# Nanobody design against a SocA-like Panacea domain

The target is the antitoxin SocA-like Panacea domain-containing protein from Gammaproteobacteria.

Target sequence: MFSEEKATHMASYLLIRRGGRMSYMKLLKLLYLAEREALVKWGESMSGDKFVSMPHGPVMSSTYDLIQGGNDIWGRFITSEANYEVSLKGGILEDDLDELSLSETKILDRVFEGFGTMRRWEIVNYTHEHCKEWQDPDGSSFPIKTLDILLAKGVSNDTATALLQQGAEQTQLKLMKQILV

Starting nanobody, numbered sequentially: QVQLVESGGGSVQAGGSLRLSCAASGSISSLIAVAWFRQAPGKGREGVAVIFRGAYYADAVKGRFTISQDNAKNTLYLQMNSLKPEDTAMYYCAAEKKGGTVTEGDSGDDIDYWGQGTQVTVSS

The predicted pose of the binder on its target:
Amino acid sequence: MFSEEKATHMASYLLIRRGGRMSYMKLLKLLYLAEREALVKWGESMSGDKFVSMPHGPVMSSTYDLIQGGNDIWGRFITSEANYEVSLKGGILEDDLDELSLSETKILDRVFEGFGTMRRWEIVNYTHEHCKEWQDPDGSSFPIKTLDILLAKGVSNDTATALLQQGAEQTQLKLMKQILV
Amino acid sequence: QVQLVESGGGSVQAGGSLRLSCAASGSISSLIAVAWFRQAPGKGREGVAVIFRGAYYADAVKGRFTISQDNAKNTLYLQMNSLKPEDTAMYYCAAEKKGGTVTEGDSGDDIDYWGQGTQVTVSS
């Protein structure tokens, strides 16, 4: 289940690391690569978003829509700018990002250290060449299965299936705890 | 080093068409993407269309504008149809080179080469 607050805090974290502003194309690719790492680690994404292949590489579907249209949650943290950029609103500090665990910020840090200085078309080109789950769409988009992400990362089919089952069980437990508390 | 020179701007009535050209010279094999940007009075510069393996467009111009290139002439084009007064702006040809990192002092604009611009004015 998609969490707008989690996705917003993940994006805000990367914006803090970048100095408060970046191309939204770079932001989407960094987020996608972070979700790729979370799937390998936990069998589930951090935000619960869906993944799609688009002409400029893989994206998180609901997060892409937030960048285009925004909402009250996203808009408290992030502003759309000219030249296809987004910026963090003033006064937002890392401590305000309370949807992020330490393990999640470690993933975001690792992805930023590996890819955060790539220019927008270079990171798009990287995802075309190295994210084997991505398929070049013919003017539209294709869904990306989480199994295919794990296989592309070199996880065996049996391990990937077990990992995704474990992730689904953890998501159900989190939802049950929210309902009972 | 790459040089970009725009031409084809001018004045046109709403509903009309214009075709912009951008002649590229120099180390053009070093480019990963070529694009058109525009800047309206009092506004920031915004992307209009880009070629990166294929053509992609800003929502405001989809279906009306077509970006293309002629490799034999090293020329980038922007065909602008069904023009609106909102399309009035200085139009810039732009290019990004291969194999770079974010330059010092650059907060988010990865463009390495800009043309001087050509004015498009659309009257009602």

All structures and binding effects here are computed, not measured, and may be mistaken.

## The CDR3 loop

Problem: Would Asp110→Leu be expected to raise or lower binding?

Solution: Neither, most likely. Neither the mutant nor the start docks convincingly, so contacts offer no explanation. The start remains the current lead.

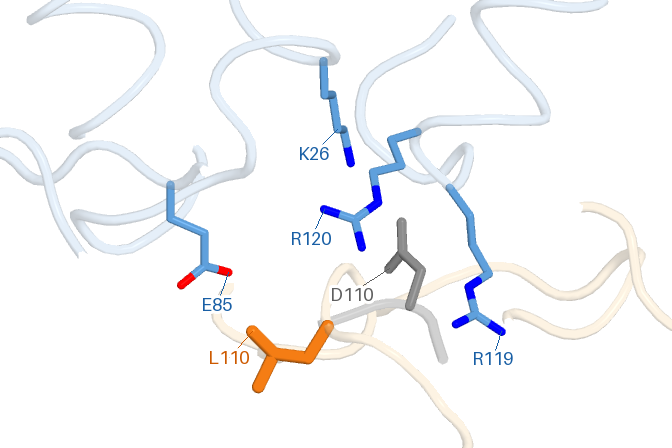
Asp110→Leu with target Arg119 and Arg120, showing the old side chain gray, the new orange and target residues blue. These views use one predicted model apiece and draw its polar contacts as dashes; only those that persist from model to model count as bonds in the text.

Problem: Is Val102→Asp + Glu104→Lys a poorer predicted binder than the current lead?

Solution: No, a far better one, and it becomes the current lead. A credible pose appears, with Asp102 forming salt bridges to target Arg18 and Lys26 and a backbone hydrogen bond to Thr117. Lys104 rests against target Phe112. An acid plausibly suits this basic patch better than valine, though neither mutation is tested alone.

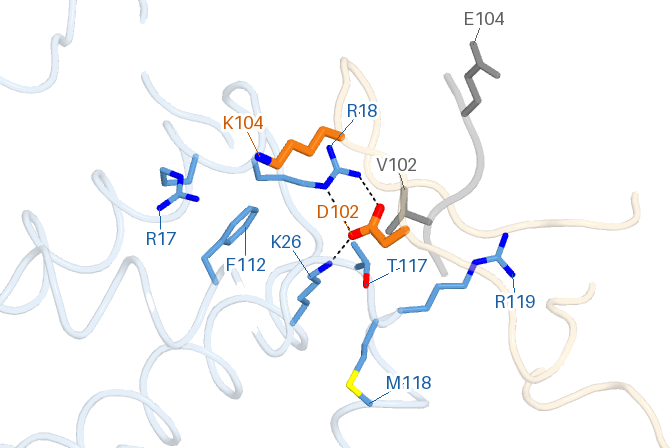
Val102→Asp + Glu104→Lys with target Arg18, Lys26, Phe112 and Thr117.

Problem: How does Gly100→Ala + Ser107→Ala change predicted binding?

Solution: It boosts binding, and both mutations are kept. Previously both positions only graze the target. Now Ala100 packs against target Arg119, and Ala107 makes a backbone hydrogen bond to target Glu85. Binder Asp106 gains a salt bridge to target Arg21. The loop may simply sit more snugly.

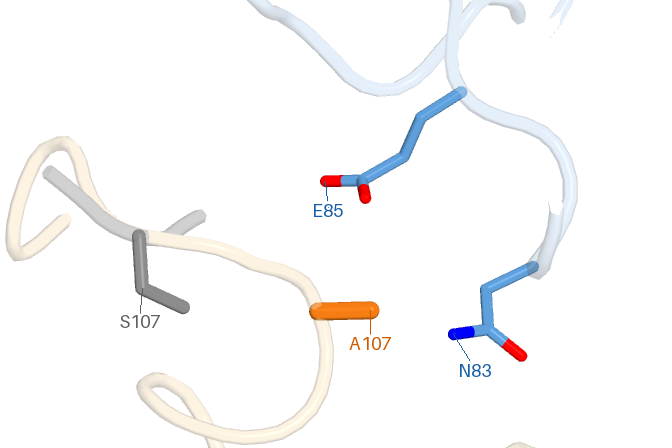
Ser107→Ala with target Asn83 and Glu85.

Problem: Does Ala100→Trp improve predicted binding?

Solution: No, it makes it far worse. The model finds no reliable pose, perhaps because the rigid indole cannot fit where alanine meets target Arg119.

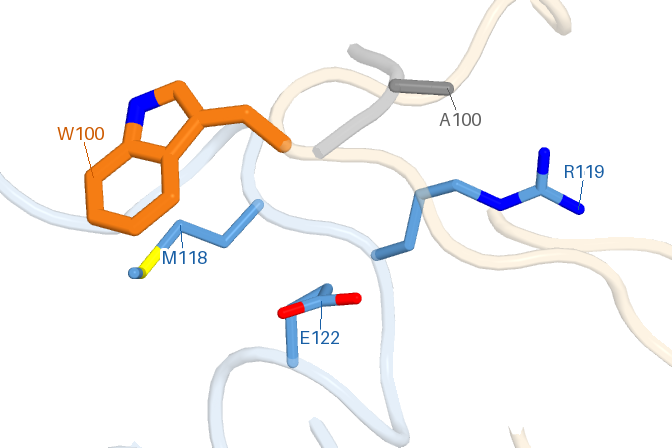
Ala100→Trp with target Met118, Arg119 and Glu122.

Problem: How does Ala100→Ser fare in the model against the current lead?

Solution: About equally, so alanine stays. Serine, similarly small, also lies against target Arg119, although binder Glu96 loses its hydrogen bond to target Trp121.

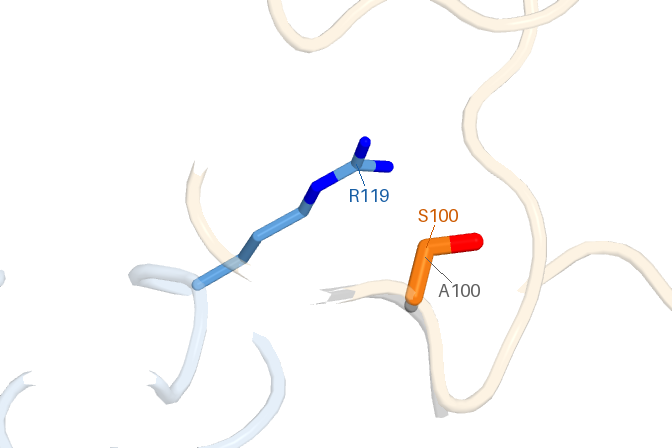
Ala100→Ser with target Arg119.

Problem: What is the expected effect of Asp102→Glu?

Solution: It is expected to diminish binding. The salt bridges to target Arg18 and Lys26 survive, but binder Thr101 loses its backbone hydrogen bond to Arg119, and binder Asp106 lets go of Arg21. The extra methylene may displace the loop.

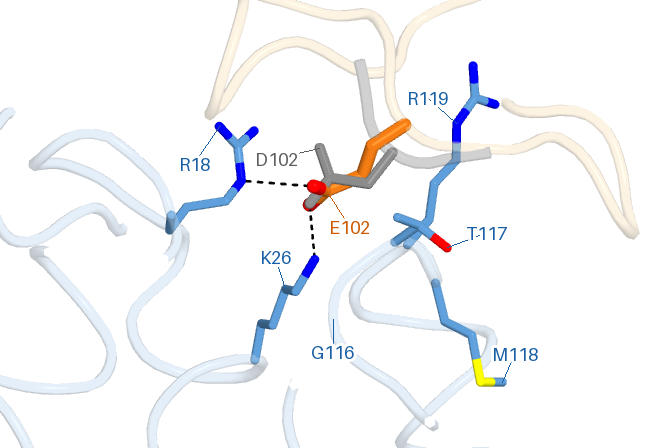
Asp102→Glu with target Arg18, Lys26, Thr117 and Arg119.

## CDR2 and the other loops

Problem: Would Tyr57→Ile, in CDR2, be expected to raise or lower binding?

Solution: Neither, so tyrosine stays. Binder residues 57 and 58 lose backbone hydrogen bonds to target Tyr84, which isoleucine only brushes. Binder Asp59 gains one, possibly compensating.

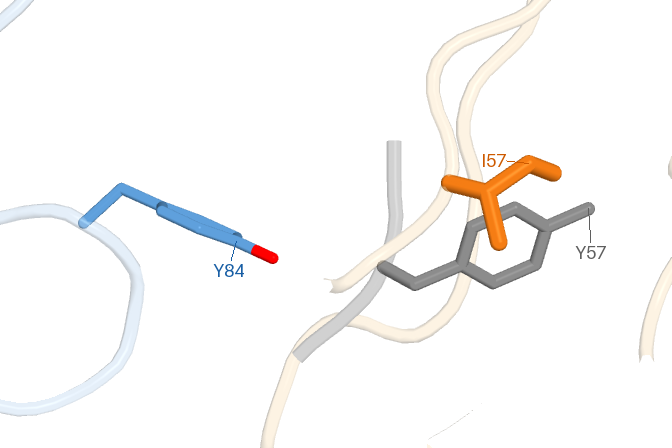
Tyr57→Ile with target Tyr84.

Problem: Is Phe52→Tyr + Asp112→Asn a poorer predicted binder than the current lead?

Solution: Yes, far poorer, with no dependable pose. In the current lead, CDR2's Phe52 packs against target Trp121, Val124 and Asn125, while CDR3's Asp112 pairs with target Arg119. Either the added hydroxyl or the lost charge could be responsible.

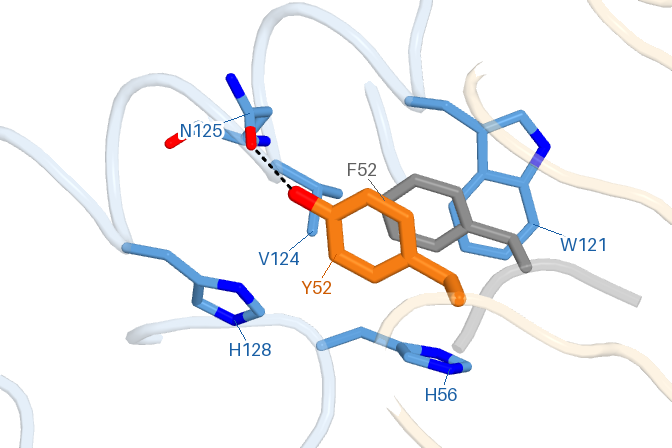
Phe52→Tyr with target Trp121, Val124 and Asn125.

Problem: How does Ile32→Val + Ala100→Gln change predicted binding?

Solution: It leaves binding about as is, and neither is kept. In CDR1, the shorter valine still packs against target Trp121 but no longer Glu122. Glutamine maintains contact with target Arg119, suggesting that position 100 accepts a longer side chain if it is flexible.

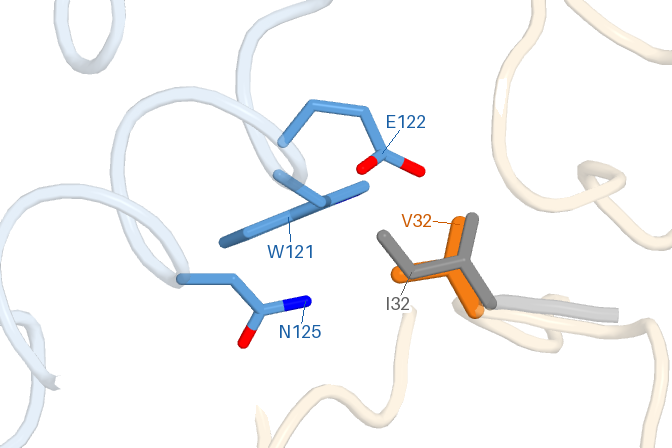
Ile32→Val with target Trp121, Glu122 and Asn125.

## Along CDR3

Problem: Does Gly108→Ile improve predicted binding?

Solution: Yes, and this mutant becomes the current lead. Glycine has no lasting target contact, isoleucine merely grazes target Asn83, and binder Thr101 stops packing against target Thr117. These contacts do not explain the gain, though replacing glycine might stiffen the loop.

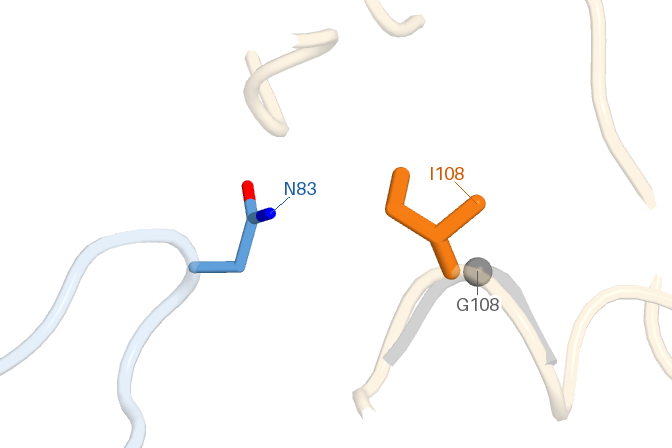
Gly108→Ile with target Asn83.

Problem: How does Lys98→Arg + Asp110→Ile fare in the model against the current lead?

Solution: It fares worse. Arg98, like lysine, hardly reaches the target. Ile110 keeps the packing and backbone hydrogen bond with target Arg119 but cannot form aspartate's salt bridge. Binder Asp106 also loses its bridge to Arg21. Lost charge pairing is a plausible cause, though the mutations are not separated.

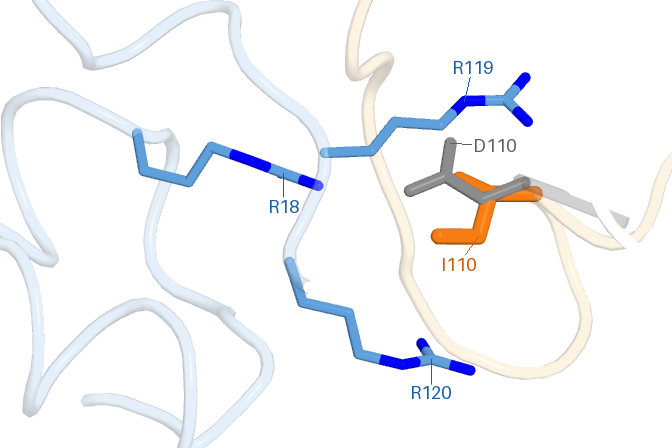
Asp110→Ile with target Arg18, Arg119 and Arg120.

## Contacts across the three loops

Problem: What is the expected effect of Ile32→Leu + Tyr57→Asp?

Solution: Little or none, so the current lead stands. Leucine preserves the packing against target Trp121 and Glu122. Residue 57 trades its backbone hydrogen bond to target Tyr84 for contact with target His56, while binder Tyr56 leaves His56 and Trp121. This stretch appears adaptable.

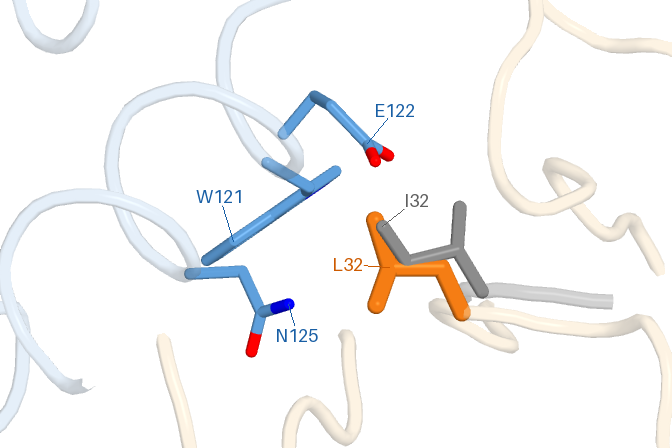
Ile32→Leu with target Trp121, Glu122 and Asn125.

Problem: Would Glu96→Leu + Asp106→Gln, in CDR3, be expected to raise or lower binding?

Solution: Lower it sharply, most likely. No trustworthy pose remains. In the current lead, Glu96 forms a salt bridge to target Arg120 and a hydrogen bond to Trp121, and leucine's side chain can do neither. Asp106 pairs with target Arg21 but also sits near the like-charged Glu85. Either mutation could be to blame.

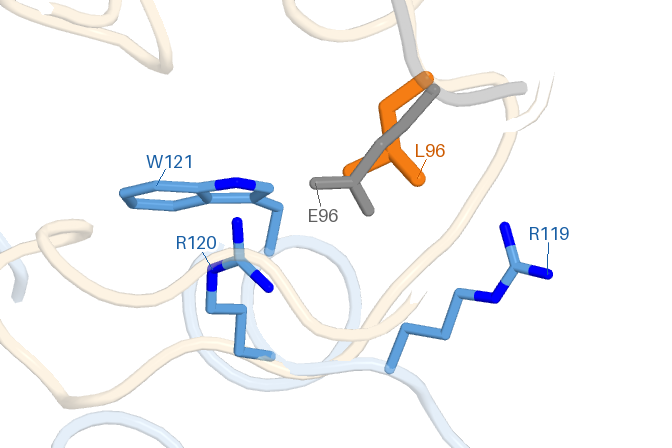
Glu96→Leu with target Arg119, Arg120 and Trp121.

Problem: Is Thr101→Lys + Asp106→Gly a poorer predicted binder than the current lead?

Solution: No, an equivalent one, and it is not adopted. Lys101 retains the backbone hydrogen bond to target Arg119. Gly106 gives up the Arg21 salt bridge but also removes the repulsion from target Glu85, and these may cancel. This points tentatively to Glu96 as the costlier loss in the previous mutant.

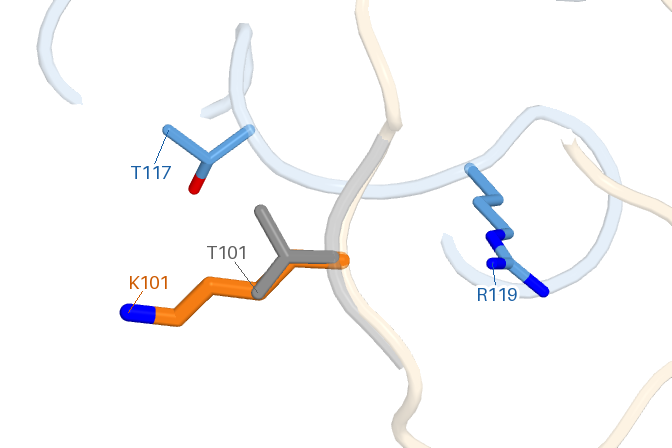
Thr101→Lys with target Thr117 and Arg119.

Problem: How does Ile32→Thr + Arg53→Asp change predicted binding?

Solution: It erodes binding. Polar threonine only skims target Trp121 and Glu122, where isoleucine packs. In CDR2, the short aspartate loses arginine's hydrogen bond and packing with target His128. Both losses may contribute.

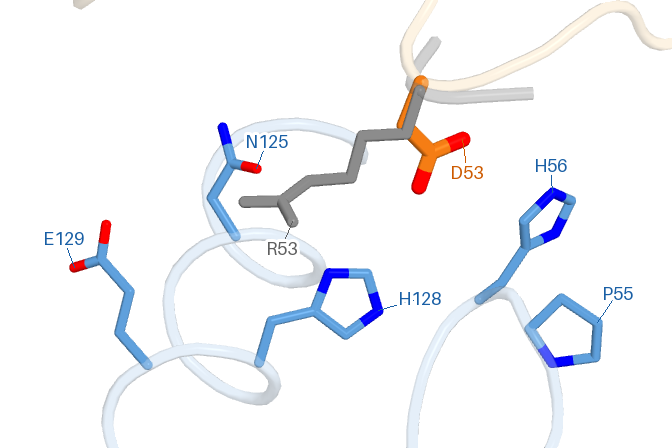
Arg53→Asp with target Pro55, His56 and His128.

## What the target wants

The best design carries Gly100→Ala + Val102→Asp + Glu104→Lys + Ser107→Ala + Gly108→Ile and is predicted to bind far better than the start.

Final sequence: QVQLVESGGGSVQAGGSLRLSCAASGSISSLIAVAWFRQAPGKGREGVAVIFRGAYYADAVKGRFTISQDNAKNTLYLQMNSLKPEDTAMYYCAAEKKGATDTKGDAIDDIDYWGQGTQVTVSS

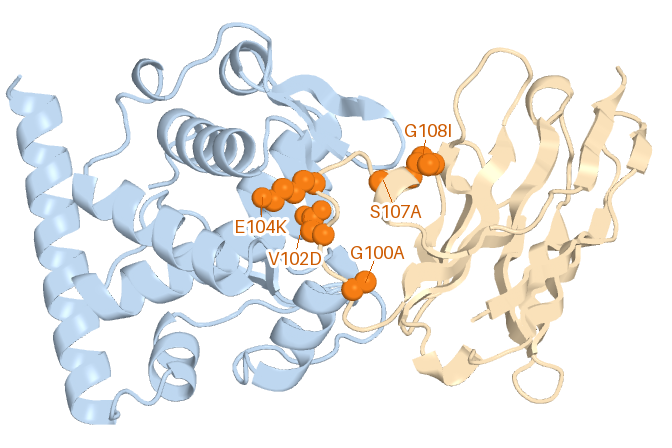
The final complex, with the target pale blue, the binder pale orange and mutated side chains as orange spheres.

The predictions favor an acidic CDR3 facing the target's basic residues: Asp102, in preference to glutamate, for Arg18 and Lys26, Glu96 for Arg120, and Asp110 and Asp112 for Arg119. They also favor nonpolar packing around target Trp121, from Phe52 and an aliphatic residue at 32, with Arg53 reaching target His128. Apart from the aspartate preference at 102, this evidence comes from paired mutations.

Within CDR3, the models favor a small or flexible side chain at 100, alanine at 107 and isoleucine at 108. Binder positions 57, 101 and 106 appear more forgiving. The changes to avoid are tryptophan at 100, glutamate at 102 and, less certainly, a polar residue at 32 or the loss of Phe52, Arg53 or the acids at 96, 110 and 112.